Mutating a minibinder against a Streptomyces thioesterase family protein

The target is a thioesterase family protein from Streptomyces, possibly a single domain of it: MTSADSDAPVGVYEVVAVHFEDLDAYGMVHHNKYPFLFERAFNGYLIRKGFSFGRASGSPAEMLQVVRSMEVTYDVPITRLGEIHVQFWLEHVGRSSFTYKFVIWSADRATVHARGTRAMVNLDAVTLRPAPLTPDLLEFSRPLMSDDLLAALEAMKAGG

The starting minibinder is: MKMRTYVYAAFPKDSDEPDDVSLFDAEDDDEARREMRRRIRQFLEDNGEDDEDYRFVLARFER

Predicted starting complex, target first:
């Protein structure tokens, strides 16, 4: 059976550890640490897939991926050290930019801690100006594109 | 009122492959067109392109 309901899971899930330094004086993850939780998940995924943007490996890179903007909605405080699950996927892909959506879940995935977006721009490492996504970046991004985005793209190509 | 999902894409006039594609939510078509204009502006600025070289499409996305 291949029927996916309208709420089928999207993207990937990465497990991330909440560390002591993430907690504030109230024993909660400080709101300004949530971008780092996403960053840990994203980089963990890159390492697991064997993809490197150069700078992460210590080698000079031709391209840099930088954050243009990030939005976070804080639903339920994270109050425990240890495991959380970060889900993320793409719903925007452009010539030199792309935007992730993400959800930060409790370890049992019963609680949404936070939701958000992170818009990225690919830059030429020398000029620091936007530059087209490389073939490697496009290949990396393809599995992260949501089914809805892929379906929309195909419909636009077919019918114009 | 329930949000609707739209798809936006930017195609070079000589191509059926888009250079920019996005899903987003809006309450109605007027809000969606405003959002599309913001996305077009950002795309053109990022890439140093003229709008005359592109075809922009906005459609309601329905599953």
């Amino acid at each position: 059976m291949t029927s996916a309901d309208s709420d089928a899971p999207v993207g990937v899930y990465e497990v991330v550890a909440v560390h002591f330094e993430d907690l504030d004086a109230y024993g909660m993850v400080h709101h300004n640490k949530y971008p780092f939780l996403f960053e840990r998940a994203f980089n963990g995924y890159l390492i697991r897939k064997g993809f490197s943007f150069g700078r992460a490996s210590g080698s000079p890179a031709e391209m840099l991926q930088v954050v243009r903007s990030m939005e976070v909605t804080y639903d339920v405080p994270i109050t425990r050290l240890g495991e959380i699950h970060v889900q993320f996927w793409l719903e925007h892909v452009g010539r030199s930019s792309f935007t992730y959506k993400f959800v930060i879940w409790s370890a049992d995935r019963a609680t949404v801690h936070a939701r958000g977006t992170r818009a990225m721009v690919n830059l030429d490492a020398v000029t620091l100006r936007p530059a087209p996504l490389t073939p490697d970046l496009l290949e990396f991004s393809r599995p992260l594109m949501s089914d809805d985005l892929l379906a929309a793209l195909e419909a636009m190509k077919a019918g114009g | 009122m329930k949000m609707r999902t739209y798809v936006y894409a930017a195609f070079p006039k000589d191509s059926d492959e888009p250079d920019d594609v996005s899903l987003f939510d809006a309450e109605d078509d007027d809000e969606a067109r405003r959002e599309m204009r913001r996305r077009i502006r950002q795309f053109l600025e990022d890439n140093g392109e003229d709008d005359e070289d592109y075809r922009f499409v906005l459609a309601r996305f329905e599953r």

All structures and effects on binding described here come from computational prediction, not laboratory measurement.

Should V21M/R63F be made in the starting binder, predicted recognition of the target deteriorates sharply. Binder V21, in the second strand, makes a backbone hydrogen bond with target V93 and rests against V93, L149 and L153, while binder R63 forms a salt bridge with target D148. The mutant cannot be placed reliably on the target. A longer side chain at 21, the lost charge at 63 or both could be responsible, and the starting design remains the incumbent.

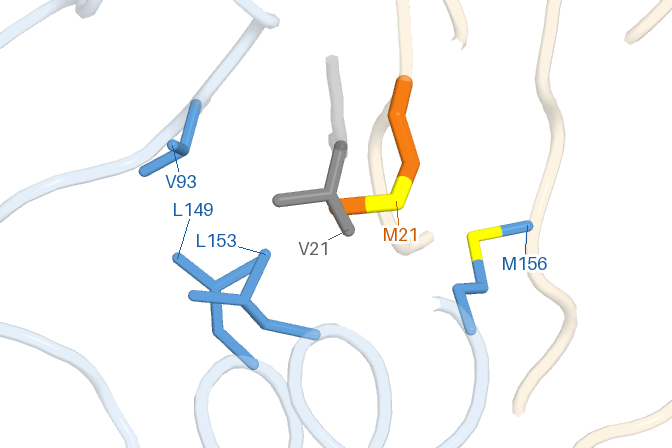
V21M beside target V93, L149, L153 and M156, with the old side chain gray, the new one orange and target residues blue. In every panel, a dashed line is a polar contact in that particular model; the description keeps to bonds found in a majority of the models.

For S22T/N47H, the computed verdict is a loss. Binder T22 lies against target H92 as the serine does and adds a hydrogen bond to the backbone of target E91. In the binder's helix, H47 preserves the asparagine's contact with target R95 and its hydrogen bond to S96. These contacts do not explain the decline, and neither mutation can be singled out.

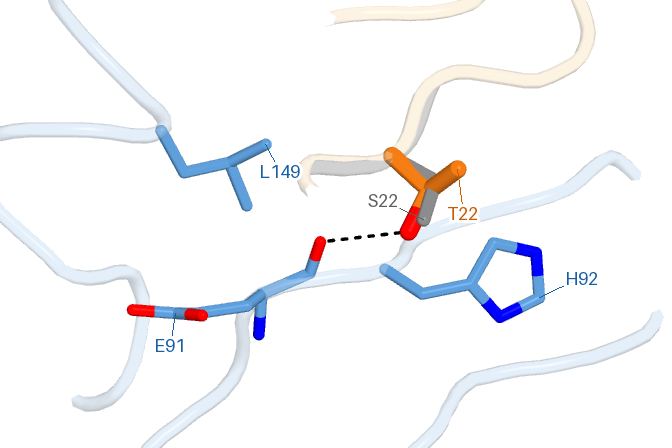
S22T with target E91, H92 and L149.

V21L/F43G is predicted to impair binding severely, leaving no dependable model of the complex. Leucine enlarges the side chain facing target L149 and L153. Binder F43 only grazes target R95, but glycine strips a large ring from the helix and makes its backbone more flexible. Damage to the binder's fold is plausible, although this pair alone cannot assign the cause.

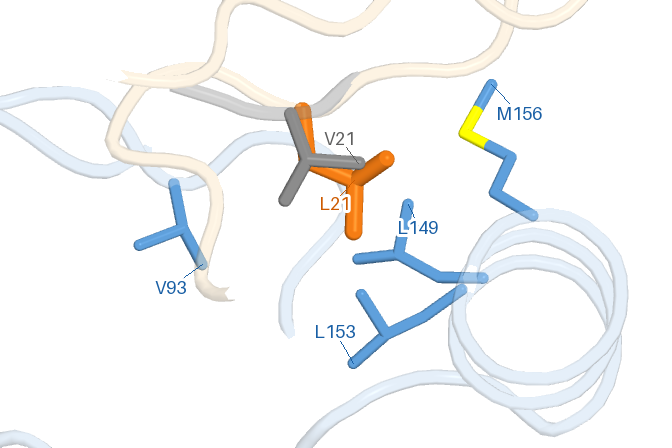
V21L among target V93, L149, L153 and M156.

Modelled affinity following F61L turns out lower. From a binder loop, F61 spreads across D148, A151 and A152 on a target helix. Leucine reaches only D148, and binder R63 also stops packing against that residue. The broad ring seems to cover a stretch of helix that a smaller hydrophobic group cannot.

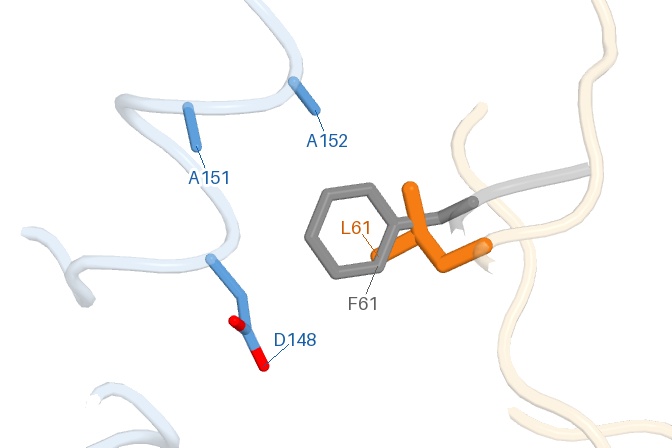
F61L against target D148, A151 and A152.

Should D16N/D19E be made, recognition is expected to improve, and this mutant becomes the incumbent. Binder E19, in the second strand, keeps the aspartate's backbone hydrogen bond and salt bridge with target R95. Binder loop position 16 stays peripheral, brushing target K157 and now G160 too. The longer glutamate may meet the arginine more comfortably, but removing a charge at 16 could matter as well.

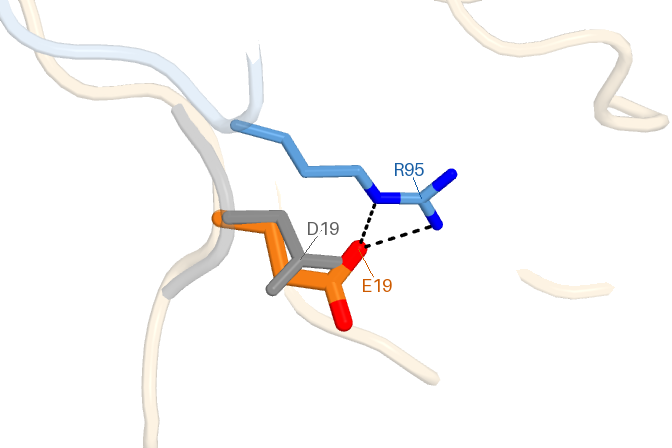
D19E next to target R95.

The predicted verdict on E49M is a loss against the new incumbent. Binder E49, in a loop, both leans on target R95 and forms a salt bridge with it. Methionine retains only the packing, and the hydrogen bond from binder Y54 to the same arginine disappears. This suggests that the negative charge supplies something nonpolar contact does not replace.

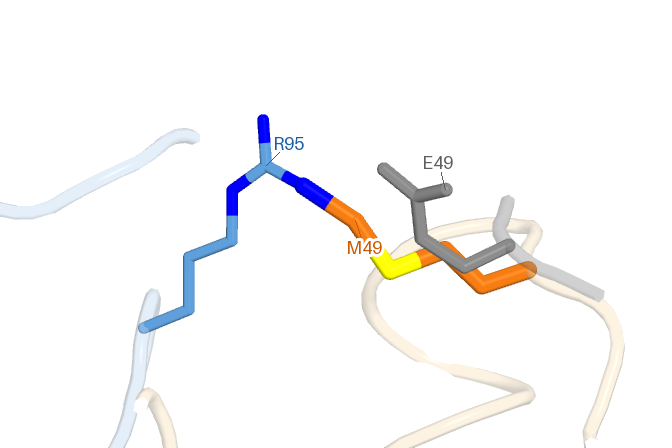
E49M next to target R95.

R63N probably weakens binding, according to the model. The binder's terminal arginine lies along target D148 and pairs with its charge, whereas the short, neutral asparagine finds no lasting partner. Elsewhere, target R95 gains hydrogen bonds from binder N47 and loses the one from binder Y54. The missing salt bridge is the simplest reading of the result.

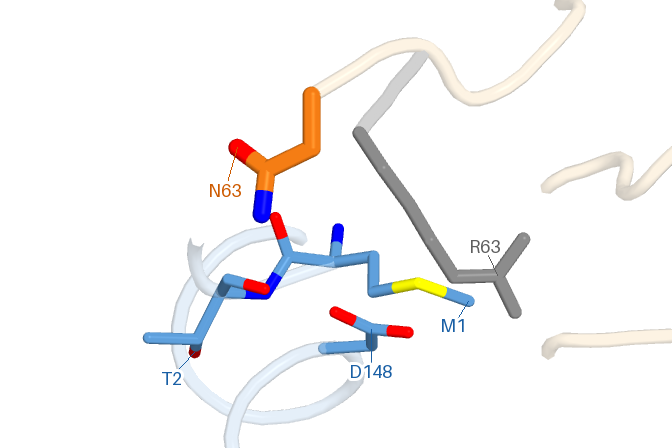
R63N with target M1, T2 and D148.

Computed affinity following Y54F turns out higher, so the mutation joins D16N/D19E in the incumbent. Binder Y54, in the third strand, hydrogen bonds to target R95, while phenylalanine lacks the hydroxyl and hardly reaches it. Binder F61 also picks up contact with target A151. With binder E19 and E49 already serving the arginine, the hydroxyl may not repay the cost of shedding its water. Losing this bond therefore looks an unlikely explanation for the previous two outcomes.

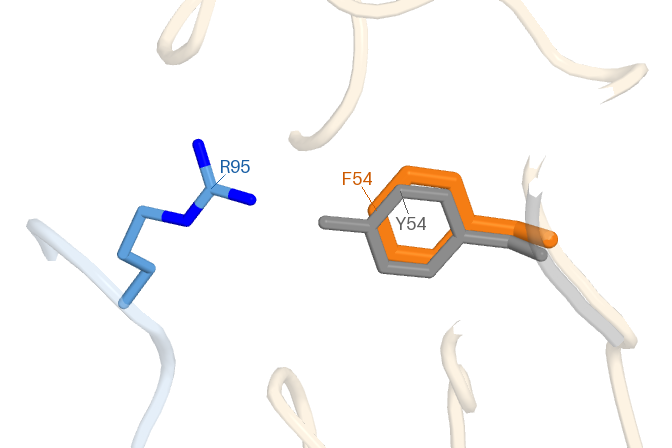
Y54F near target R95.

Should V21L be made alone, predicted recognition continues essentially unaltered, and the incumbent keeps its valine. Leucine maintains the backbone bond to target V93 and the packing against L149 and L153, though binder P18 slips off target K157. This tolerance points to F43G as the damaging half of the earlier pair, with the caveat that the background has since changed.

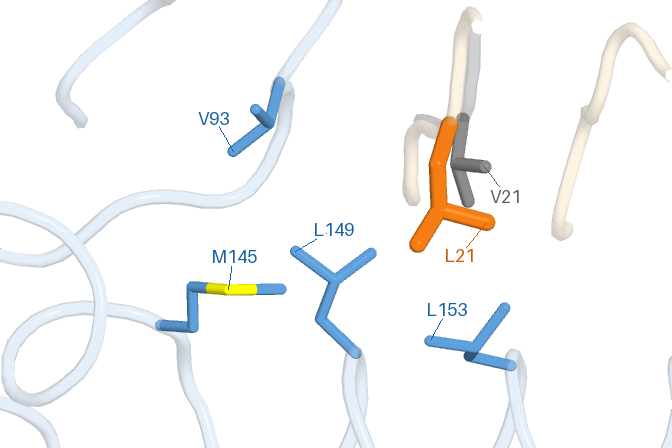
V21L among target V93, M145, L149 and L153.

F61L is tried again on the present incumbent, and the computed verdict is a loss. Leucine once more holds target D148 but gives up A151 and A152, and new packing between binder E17 and target K157 does not compensate. The same result in two backgrounds strengthens the case for the ring.

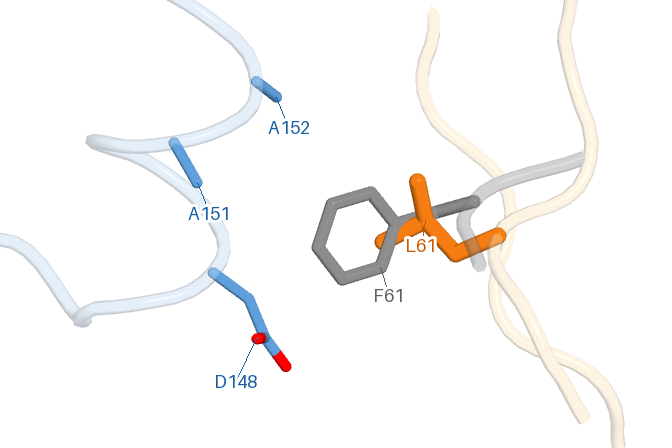
F61L beside target D148, A151 and A152.

E17D/R63D is expected to impair binding. Shortening binder loop residue E17 breaks its salt bridge with target K157, leaving a marginal contact. At binder position 63, aspartate puts a negative charge close to target D148, where arginine offers a positive one. Both changes look unfavorable, but their shares cannot be separated.

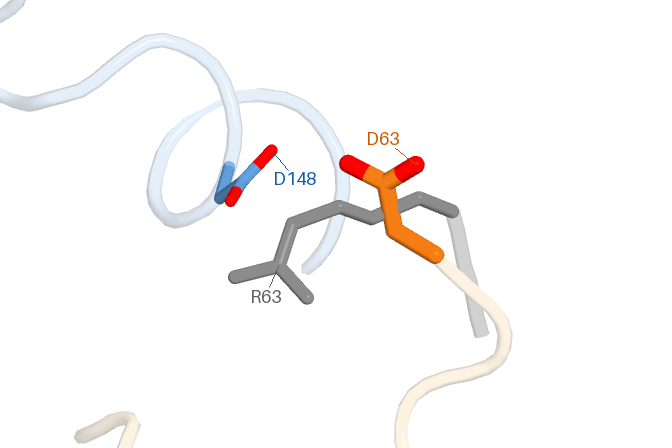
R63D near target D148.

Predicted affinity following F61K turns out lower. Lysine forms a salt bridge with target D148 but abandons A151 and A152. The wider interface shifts too: binder V21 reaches target M156 and binder D25 pairs with target K101, while binder V7, E17 and D46 lose their respective links to target A152, K157 and P130. As with leucine, uncovering the two alanines appears costly, even with new charge pairs in exchange.

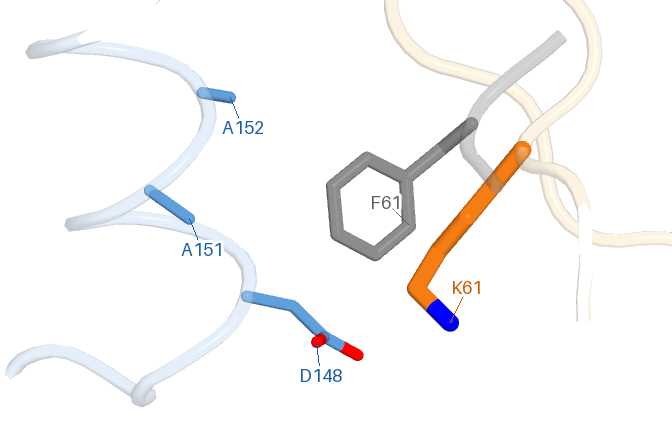
F61K against target D148, A151 and A152.

Should F43V be made, modelled recognition deteriorates drastically, and no trustworthy bound arrangement emerges. Since binder F43 only skims target R95, direct contact can hardly account for so large an effect. More likely the ring supports the binder's own core, positioning the helix that carries Q42, D46 and N47.

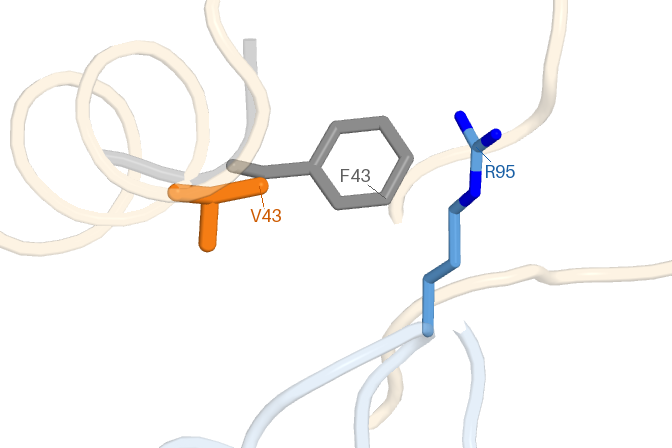
F43V near target R95.

For L23G, the predicted verdict is a heavy loss. Binder L23, in the second strand, makes a backbone hydrogen bond with target E91 and nestles against E91, D148 and L149. With glycine, the binder's position on the target becomes uncertain. Glycine could still make the backbone bond in principle, so the missing hydrophobic side chain or a floppier strand is the likelier cause.

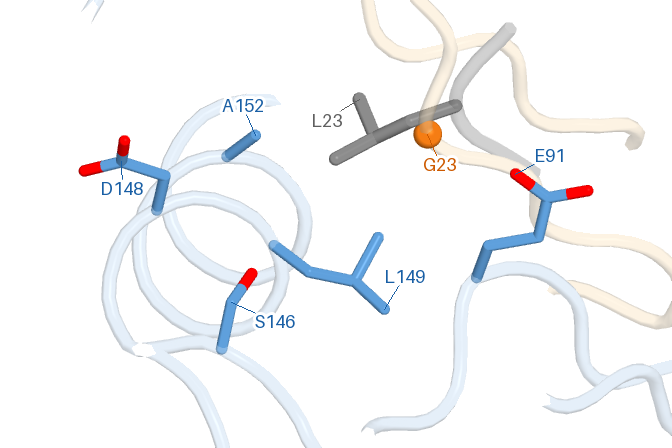
L23G with target E91, S146, D148, L149 and A152.

E19T/V21W probably impairs binding greatly, as the prediction yields no credible complex. Threonine cannot reproduce the salt bridge from binder E19 to target R95, and tryptophan may be too bulky for the site at target L149 and L153 that accepts valine or leucine. Both positions also pair with the target's backbone, so either mutation might unseat the strand.

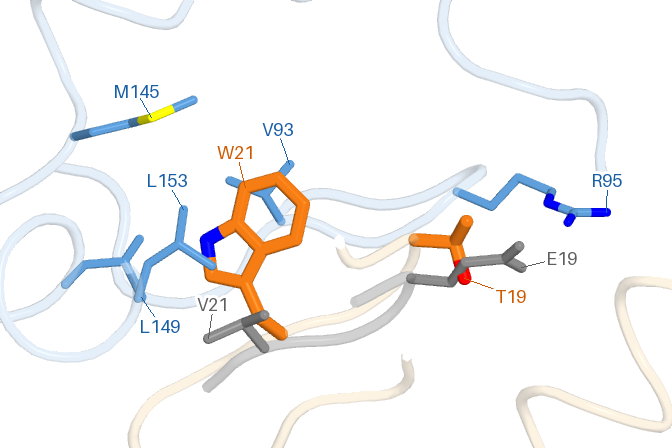
E19T/V21W with target V93, R95, M145, L149 and L153.

Modelled affinity following P18T turns out lower. The binder's loop proline sits against target K157, whereas threonine contacts target M156. Binder N16 settles against target G160, but binder E17 loses its salt bridge to K157, and binder V7 and D46 part from target A152 and P130, respectively. Proline's rigidity may help aim the neighboring glutamate at the lysine.

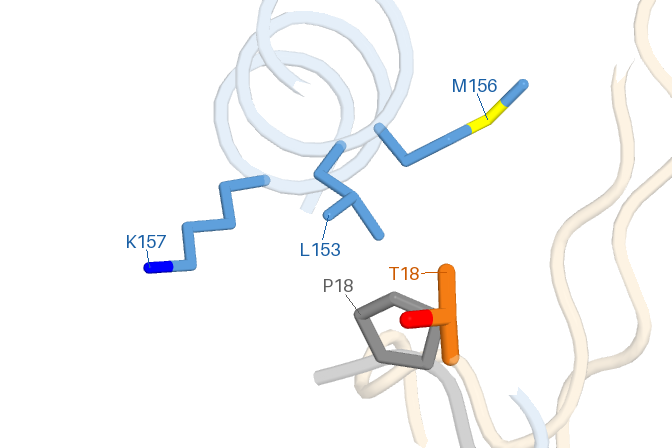
P18T beside target L153, M156 and K157.

Should F43M be made, recognition is predicted to fall steeply. Methionine keeps no consistent contact with the target, not even the ring's faint one with R95, and that arginine now packs with binder E19 instead of E49. Methionine is hydrophobic and well suited to helices, so this result, alongside those for valine and glycine, suggests a need for phenylalanine's particular size and shape.

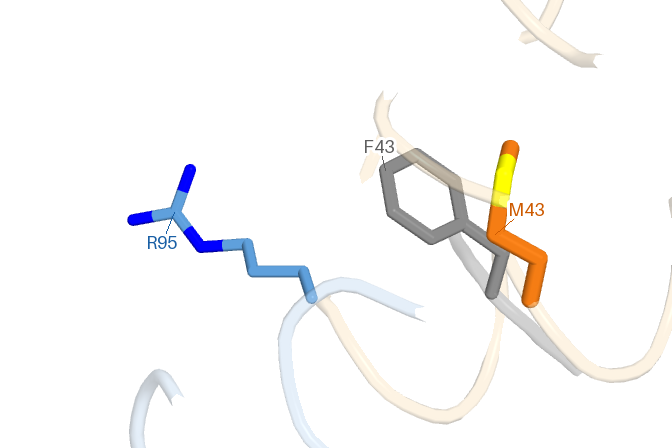
F43M near target R95.

The computed verdict on S22A is a gain, and the mutation enters the incumbent. Alanine in the binder's second strand rests against target H92 just as serine does, so the contacts leave the improvement unexplained. Perhaps a small nonpolar group is easier to bury here than a hydroxyl, an idea compatible with S22T/N47H but not established by it.

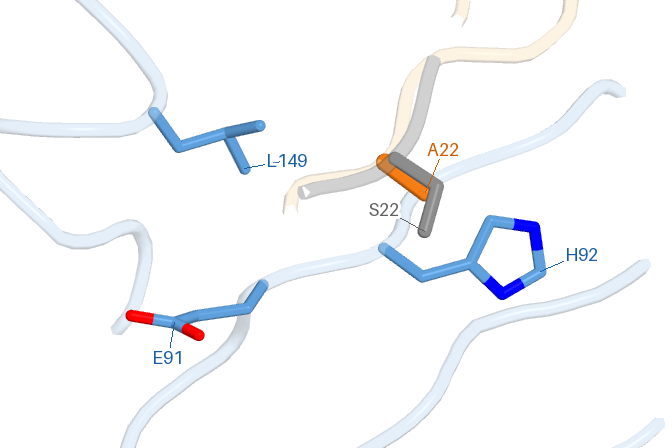
S22A with target E91, H92 and L149.

The best design overall carries D16N/D19E/S22A/Y54F, has a confidently modelled interface and is predicted to bind far better than the starting design: MKMRTYVYAAFPKDSNEPEDVALFDAEDDDEARREMRRRIRQFLEDNGEDDEDFRFVLARFER

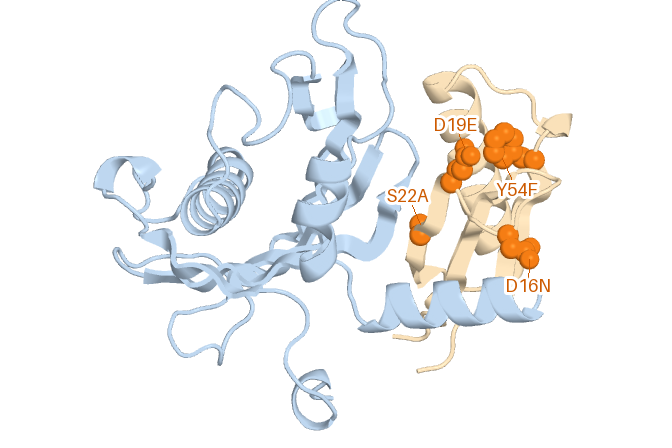
The whole final complex, with the target pale blue, the binder pale orange and the side chains of D16N/D19E/S22A/Y54F as orange spheres.

The predictions favor a binder strand whose positions 19, 21 and 23 pair with the backbone of target R95, V93 and E91. Along it, they favor an acid at 19, valine or leucine at 21, alanine at 22 and leucine at 23, with 21 and 23 covering the hydrophobic patch at target L149 and L153. Around target R95, glutamate is preferred to methionine at binder position 49, and phenylalanine to tyrosine at 54. Binder D20 bonds to target H92, binder Q42 and D46 engage target R68, and binder V7, A9 and V57 cover target M156, though these positions are untested.

Along the target helix, the predictions favor binder F61 over target A151 and A152, binder R63 opposite target D148, and binder E17 and P18 beside target K157. They also favor keeping binder F43 despite its minimal contact with the target. The changes to avoid are replacing the ring at 43 or 61, putting glycine at 23, and removing the charges at 49 and 63. Methionine and tryptophan at 21 also warrant caution, although the evidence against them comes only from double mutants.